The target is a YdhG-like domain-containing protein from Maritimibacter.

Target sequence: MTLDGSCAPPHDPAMTDPFAPYIAQQPDEFRAALDDLAKRIEARLPADVERVISYAMPGWRVKAPKGTKMAAGMAGFAKHIGLYPHCGTVVPKIADRLRAEGIAHSKSGITFRPDTPPPDWVLDEIIRRRLDEIG

Starting nanobody, numbered sequentially along its chain: QVQLVESGGGLVQPGGSLRLSCAASGFFSEEDIFTWVRQAPGKGPEWIAVIYGNYPEHRTDSTKGRFTISRDNAKNTLYLQMTSLKPEDTALYYCAKAEFDYDGMTIKYRGPGTQVTVSS

Computed backbone of the complex, before any changes:
């Protein structure tokens, strides 16, 4: 069973920042780190990207050949922050370098502490490769 | 090996309340995406709510405000608190873990479900 685009219609008509309630629930240390991460992600996305909450986390929806797709997501947890390309295919392609640089990751994303954000090349590779998959 | 086991279903009168529980074994991480799904006879599956970390997202308008997803990480348990139950809420309810697949979210693990029947 697949959770596709039919499960995540936008409910925010762009009157407010949909990330604001999510970030407000985070510890003080995490709030600044999530805000900074969001800016770094958005710097690599098309100007018409849409902020949404999808799959219970902040995410970025971009135009695709048919409809829209999620290009990225981020989440806060008890001790770390996650960055996700919204697929299981991007991170494995850069896993050797992530491992060589000691960057914690899984098939679906990377994690880091708020005071140790990922280097720029990680965002470059994750977002570029995901946008390439989207078309 | 991953197992999800639901409990707490049963027969309840309209307007009543139930709390469904989902015990997870083999894994339970705040980084796992969990969801409650219901399926009534002759209908497709309906995603009720999703939780990631401790942040819930309600997905089904007809249950918004009446059903609440939550989790207890110390007990490796998900909950669905159901209130103001209506006959149209009659369905098999199951919990599931979703994962990113090639190009989206898919349910990879689910329980056998617990039956909720709302009837006078």
């Amino acid at each position: 069973m697949t959770l596709d685009g039919s499960c995540a219609p936008p409910h925010d008509p762009a009157m407010t920042d949909p990330f604001a309630p999510y970030i407000a629930q985070q510890p003080d240390e995490f709030r600044a780190a999530l805000d900074d991460l969001a800016k770094r992600i958005e710097a690599r996305l098309p100007a018409d990207v849409e902020r949404v909450i999808s799959y219970a986390m902040p995410g970025w929806r971009v135009k695709a050949p048919k409809g829209t797709k999620m290009a990225a997501g981020m989440a806060g947890f008890a001790k770390h922050i996650g960055l996700y390309p919204h697929c299981g295919t991007v991170v494995p392609k850069i896993a050797d370098r992530l491992r060589a640089e000691g960057i914690a990751h899984s098939k679906s994303g990377i994690t880091f502490r708020p005071d140790t954000p990922p280097p720029d090349w990680v965002l470059d590779e994750i977002i570029r490769r995901r946008l390439d998959e989207i078309g | 090996q991953v197992q999800l086991v639901e409990s707490g279903g049963g027969l309840v009168q309209p307007g009543g309340s139930l709390r469904l529980s989902c015990a997870a074994s083999g894994f339970f991480s705040e980084e796992d995406i969990f969801t409650w799904v219901r399926q009534a006879p002759g209908k497709g599956p309906e995603w009720i709510a999703v939780i990631y970390g401790n942040y819930p997202e309600h997905r089904t308008d007809s249950t918004k405000g009446r059903f609440t997803i939550s989790r207890d990480n110390a007990k490796n348990t998900l909950y669905l608190q159901m209130t103001s139950l209506k006959p149209e809420d009659t369905a098999l309810y199951y919990c599931a873990k979703a994962e990113f697949d090639y190009d989206g979210m898919t349910i990879k693990y689910r329980g056998p479900g617990t039956q909720v029947t709302v009837s006078s």

Nothing here was measured; every structure and outcome is a computed prediction.

## Mutant 1: A98L

Against the starting design, A98L was predicted to make the nanobody a better binder. Alanine at this CDR3 position had no steady contact with the target, whereas leucine just reached target Y55. The longer nonpolar side chain may have begun to fill a gap beside that ring. This mutant became the reference, the best design so far and the base for further changes.

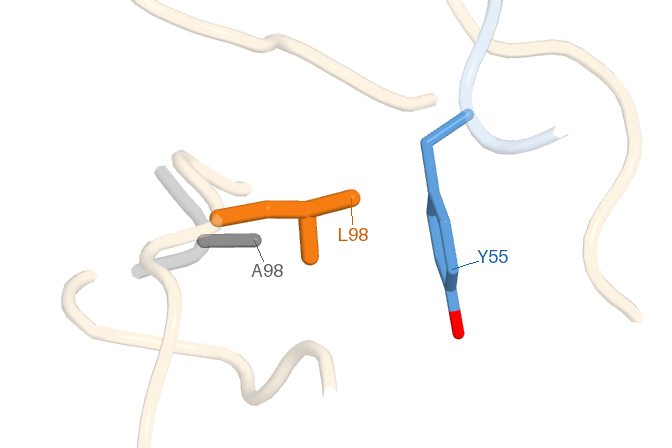
A98L beside target Y55, with the old side chain in gray, the new one in orange and the target in blue. Throughout, dashed lines are the polar contacts of just the one model drawn; the text follows the consensus of the predictions, so the two can differ.

## Mutant 2: E31W/E57Q/F100N

With E31W/E57Q/F100N, predicted binding dropped steeply. In the reference, E31 in CDR1 hydrogen-bonded to target H80, E57 in CDR2 bonded to the backbone of target Y55 and A56, and F100 in CDR3 lay against target M57, Y84, H86, C87 and S108. With all three loops altered, the mutant could not be placed reliably, and no single change could be blamed.

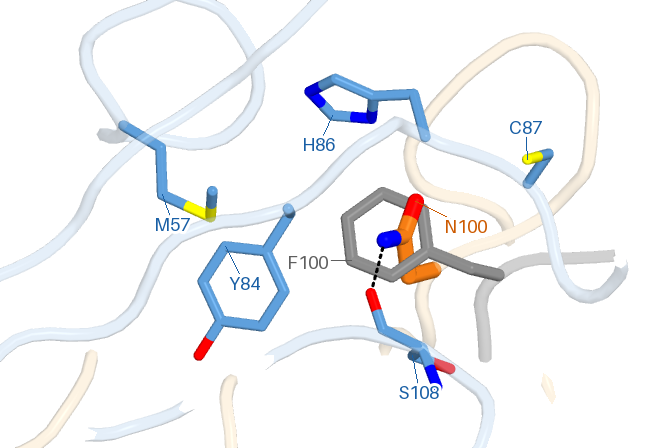
F100N with target M57, Y84, H86, C87 and S108.

## Mutant 3: E31Y/E57F/D103Y

For E31Y/E57F/D103Y, the binding prediction pointed sharply downward. Aromatic rings replaced both hydrogen-bonding glutamates and CDR3's D103, which had formed a salt bridge with target K69. No trustworthy complex emerged, but bulky neutral rings would plausibly be poor substitutes for these carboxylates.

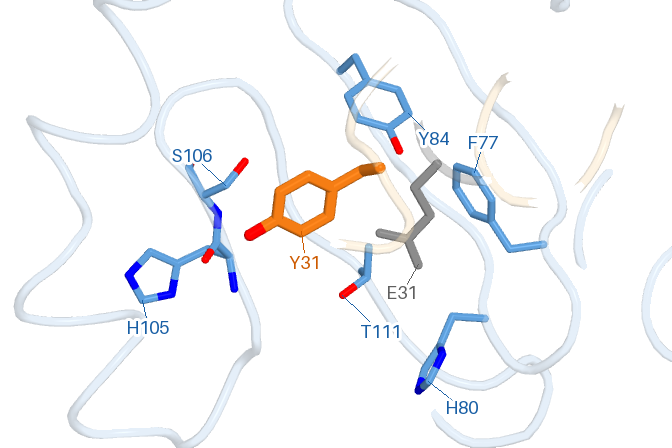
E31Y with nearby target residues, including F77, H80 and Y84.

## Mutant 4: V50A/Y55R/F100Y

The modelled V50A/Y55R/F100Y mutant looked like a much worse binder than the reference. In CDR2, V50 had rested on target Y55 and A56, while the binder's own Y55 met target A56 and the helix residues Y22 and Q25. The changes shortened one side chain, charged another and added a hydroxyl at position 100. Without a dependable pose, their effects could not be separated.

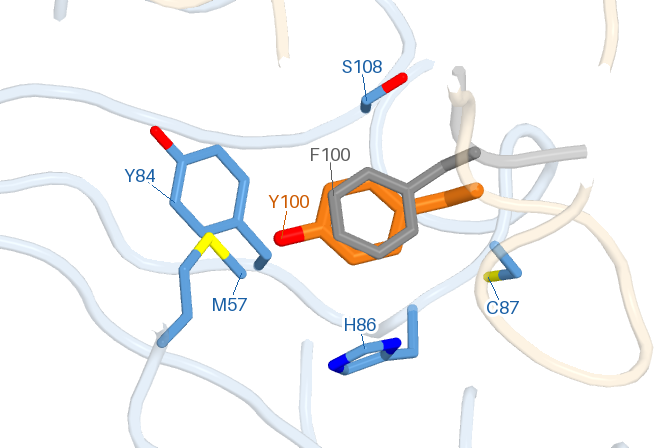
F100Y with target M57, Y84, H86, C87 and S108.

## Mutant 5: P56V/Y102G

The predicted effect of P56V/Y102G on binding was favorable. In CDR2, V56 brushed target A56, where proline had made no steady contact. In CDR3, Y102 had only grazed target C87, T89 and R130, but glycine used its backbone to hydrogen-bond to target R130 and the backbone of H86.

The pose also shifted, and binder Y52 traded its hydrogen bond with target Y84 for one to the backbone of target A56. Removing proline and introducing glycine both loosen a backbone, so either may have let the loops settle. Both changes were carried forward.

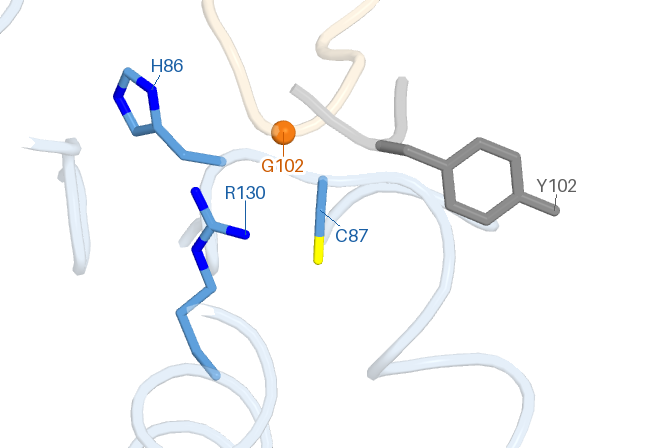
Y102G with target H86, C87 and R130, the old binder laid onto the new pose.

## Mutant 6: V50I/F100L/M105I

Against the reference, V50I/F100L/M105I was predicted to leave a poorer binder. In a shifted pose, binder I50 added contact with target A56, and I105 in CDR3 kept methionine's contact with target Y55. Binder L100, however, held only target H86, losing M57, Y84 and C87. That made the missing ring the likeliest cause, although it was not tested alone.

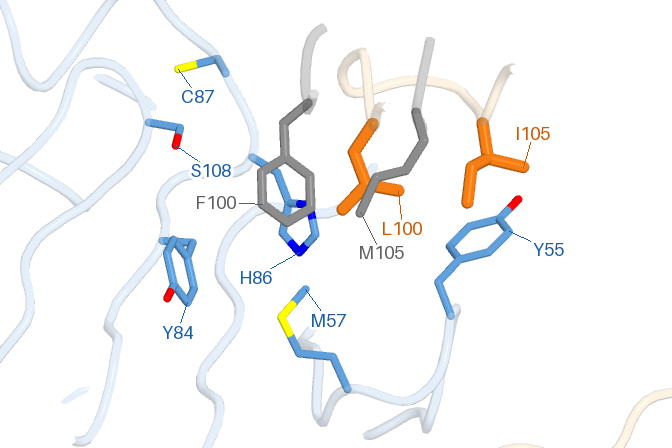
F100L and M105I with target Y55, M57, Y84, H86, C87 and S108.

## Mutant 7: Y52F

Given Y52F, predicted binding rose. This CDR2 tyrosine had hydrogen-bonded to target Y22 and the backbone of A56. Phenylalanine gave up those bonds, kept the ring's contacts with target A56, M57, A75 and F77, and added Y84. A buried hydroxyl must repay the cost of leaving water, and this largely nonpolar patch may have suited a plain ring better. Y52F joined the reference.

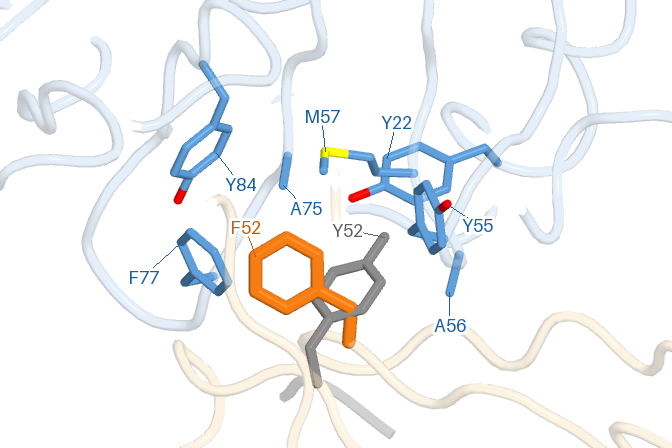
Y52F among target Y22, Y55, A56, M57, A75, F77 and Y84.

## Mutant 8: E31D

E31D moved computed binding downward. The shorter CDR1 side chain hydrogen-bonded to target H80 but no longer lay against F77, and neighboring binder E30 lost its packing against target A78. Since the charge was unchanged, glutamate's extra methylene probably mattered for reach and packing. The reference kept E31.

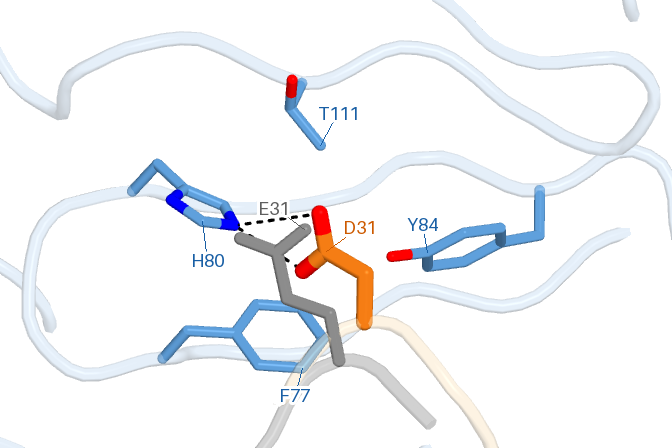
E31D with target F77, H80, Y84 and T111.

## Mutant 9: Y55Q/D101L/D103E

In the prediction, Y55Q/D101L/D103E looked like neither a better nor a worse binder than the reference. Binder Q55 stayed against target Y22 and hydrogen-bonded to Q25, but lost A56. In CDR3, L101 skimmed target G88 as aspartate had, while E103 lost the salt bridges to target K69 and R130 but also escaped a close like charge, target E133. Gains and losses may have cancelled, and none of the changes was kept.

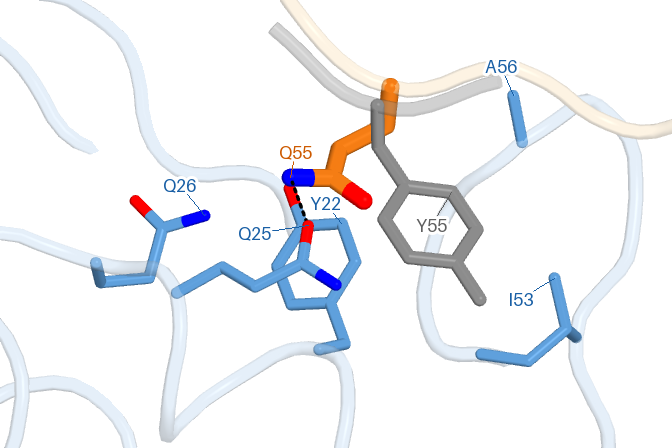
Y55Q with target Y22, Q25, Q26, I53 and A56.

## Mutant 10: G104N

G104N had essentially no effect on predicted binding. This CDR3 glycine had made only glancing contact with target H86 and C87, and asparagine found no steady partner. Binder F100 also lost contact with target Y84, at no evident cost. The reference stayed as it was.

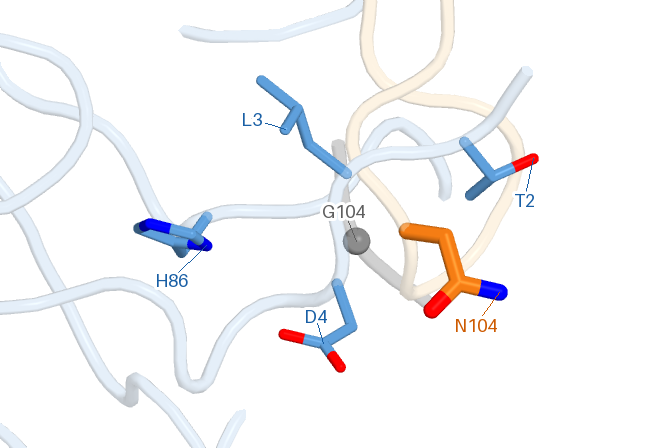
G104N with target T2, L3, D4 and H86.

## Mutant 11: F34M/F100W/M105L

F34M/F100W/M105L was predicted to give a better binder than the reference. Position 34 in CDR1 had no steady target contact before or after, and binder L105 lay against target Y55 as methionine had. Binder W100 kept the contacts with target M57, Y84, H86, C87 and S108 and added a hydrogen bond to H86. Tryptophan's broad ring and NH donor offered the most visible explanation, though the credit could not be divided. All three changes were carried forward.

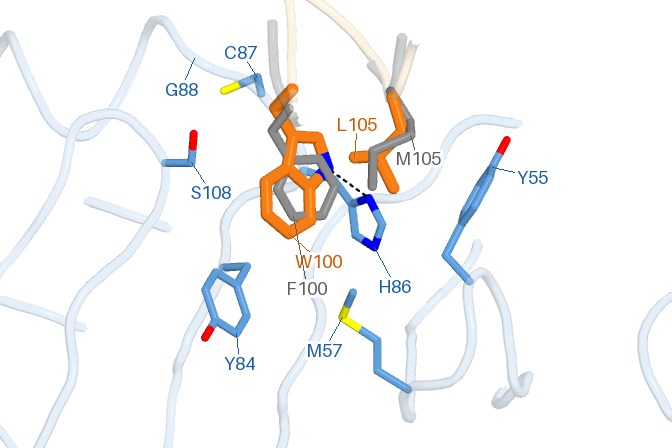
F100W and M105L with target Y55, M57, Y84, H86, C87, G88 and S108.

## Mutant 12: W100F/G104E

With W100F/G104E, modelled binding fell. Binder F100 touched only target H86 and C87 and lacked tryptophan's hydrogen bond. Binder G104 had by now formed a backbone hydrogen bond with target H86, whereas glutamate made no lasting contact. Binder L98 also came away from target Y55. Either change could have been responsible, and neither was kept.

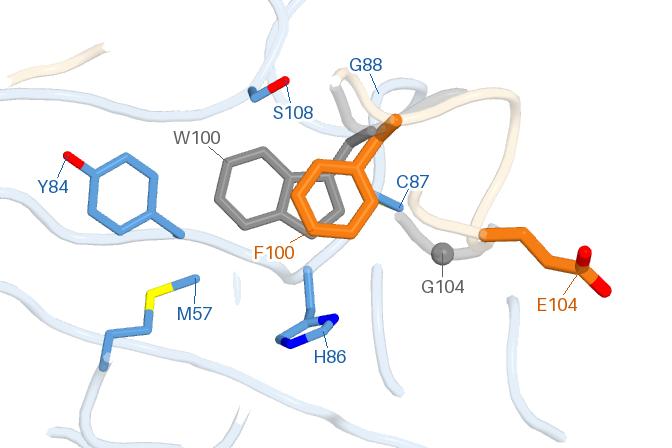
W100F and G104E with target M57, Y84, H86, C87, G88 and S108.

## Mutant 13: L98V

L98V sent predicted binding steeply downward. In the reference, leucine sat against target Y55, but the shorter valine made no steady contact. Binder V50 lost target Y55 and A56 as well, and binder Y55 lost target Q25. New contacts from the binder's framework to target M1 did not compensate. Leucine's reach appeared to support packing well beyond its own position.

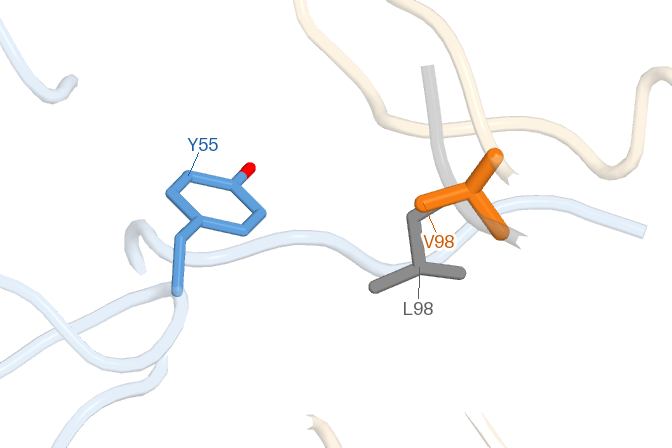
L98V beside target Y55.

## Mutant 14: E31D/G53K/G102K

As modelled, E31D/G53K/G102K looked like a far worse binder than the reference. Binder E31 had engaged target F77 and H80, G53 in CDR2 had brushed target G76 and F77, and G102 had shared a backbone hydrogen bond with target G88. No reliable pose was found for the mutant. E31D had already been unfavorable alone, and two long, charged lysines may have added crowding.

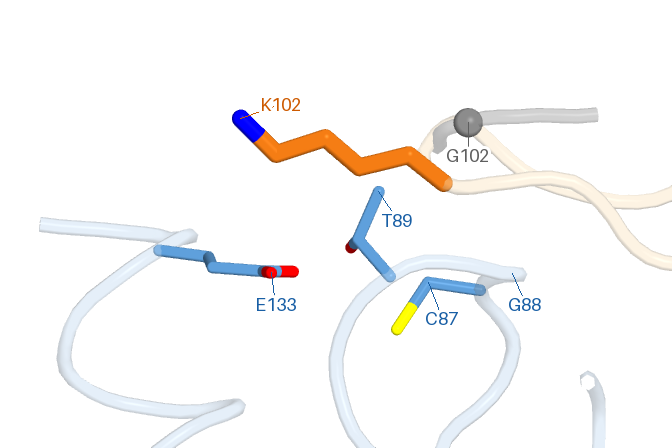
G102K with target C87, G88, T89 and E133, the mutant laid onto the reference's pose.

## Mutant 15: G102T

The computed effect of G102T on binding was neutral. Threonine lost glycine's backbone hydrogen bond to target G88 and only lightly touched target C87 and R130. That bond therefore seemed dispensable, and the position could accept a small side chain. With nothing gained, the reference kept glycine.

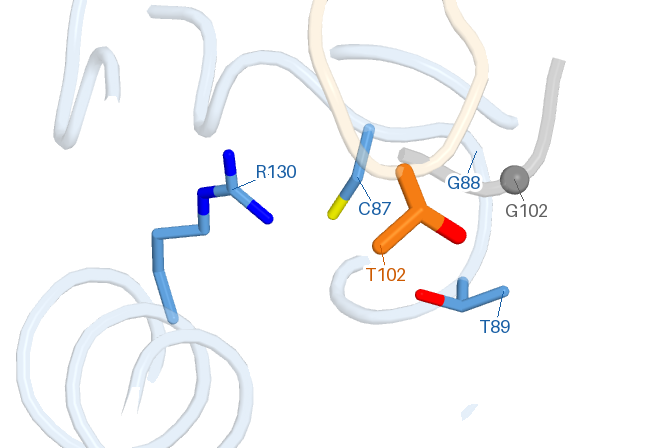
G102T with target C87, G88, T89 and R130.

## Mutant 16: I51W

Relative to the reference, I51W was predicted to leave a weaker binder. Both residues at this CDR2 position merely grazed target A56, but their neighbors changed partners. Binder N54 gained contacts with target Q26 and G76, while binder F52 lost target A56. The large indole may have distorted the loop, since its direct contact did not explain the decline.

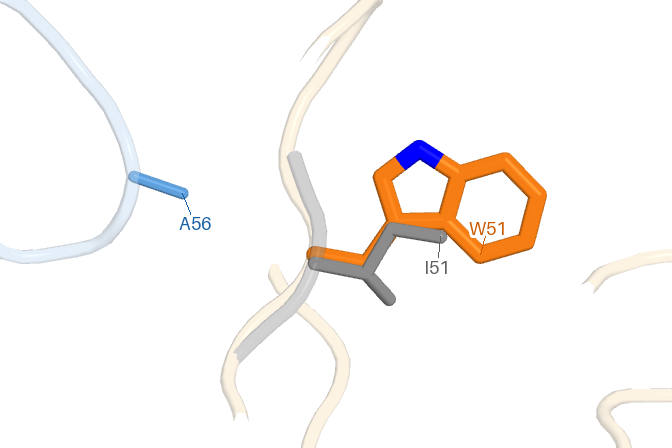
I51W beside target A56.

## Mutant 17: Y55K

Given Y55K, expected binding dropped sharply. Lysine still lay against target Y22 and Q25 and even hydrogen-bonded to Q25, but it lost A56. The pose shifted, binder V50 and F52 also lost target A56, and V50 lost target Y55. Neutral glutamine had been tolerated here and arginine had accompanied a large decline, both alongside other changes, so positive charge may have mattered more than the missing ring.

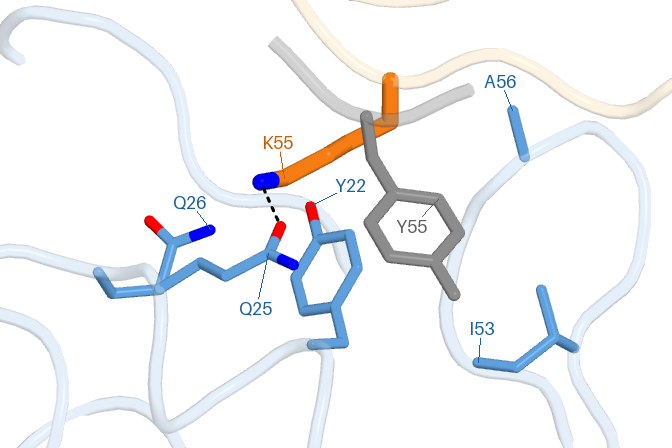
Y55K with target Y22, Q25, Q26, I53 and A56.

## Mutant 18: L98T

For L98T, the predicted direction of binding was downward. Like valine, threonine failed to reach target Y55, binder V50 lost target Y55 and A56, and the framework picked up target M1. Both short, branched residues seemed to lack leucine's reach, although the contacts did not explain why threonine cost less. The reference kept L98.

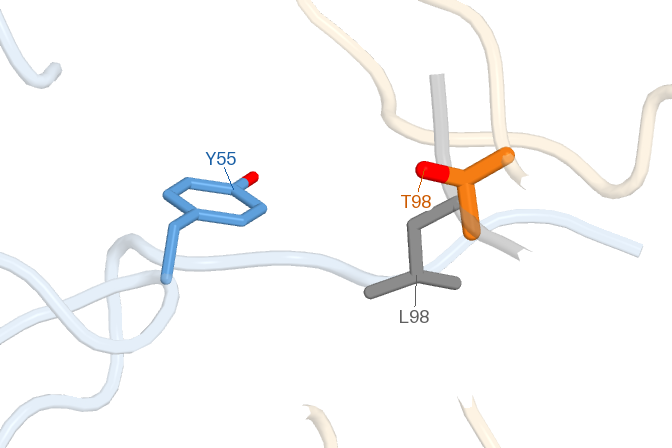
L98T beside target Y55.

## The resulting design and the target's preferences

The best design overall was mutant 11, carrying F34M/Y52F/P56V/A98L/F100W/Y102G/M105L. It was predicted to bind far better than the starting nanobody, with a confidently modelled interface.

Final sequence: QVQLVESGGGLVQPGGSLRLSCAASGFFSEEDIMTWVRQAPGKGPEWIAVIFGNYVEHRTDSTKGRFTISRDNAKNTLYLQMTSLKPEDTALYYCAKLEWDGDGLTIKYRGPGTQVTVSS

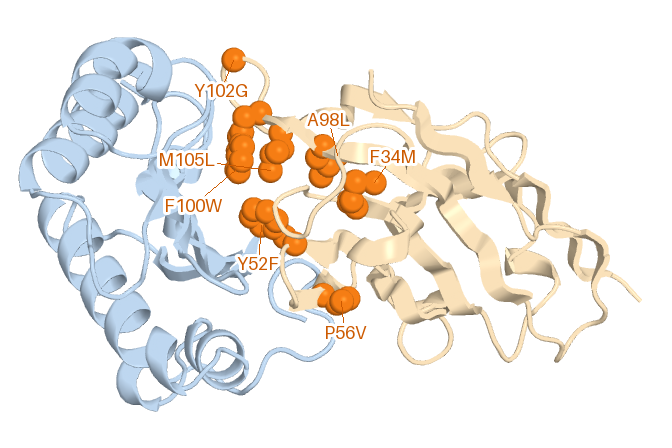
The whole final complex, with the target in pale blue, the binder in pale orange and side chains that differ from the start as orange spheres.

The predictions favored two aromatic anchors on the binder: phenylalanine at 52, against target A56, M57, A75, F77 and Y84, and a large ring at 100, where tryptophan both packed around target H86 and hydrogen-bonded to it. They also favored nonpolar side chains around target Y55, supplied by binder V50, L98 and L105, with the clearest evidence for leucine at 98.

Around this core, the favored design used E30 and E31 against the target loop from F77 to H80, E57 against the backbone of target Y55 and A56, and tyrosine at 55 against the helix bearing target Y22 and Q25. Binder D103 paired with target K69 and R130, and the glycines at 102 and 104 made backbone hydrogen bonds, although each of these three positions tolerated a replacement in some mutant.

The predictions argued against shortening the binder's side chain at 31 or 98, a hydroxyl on the ring at 52, tryptophan at 51 and positive charge at 55. Less directly, they also disfavored removing the ring at 100 or replacing several interface carboxylates at once.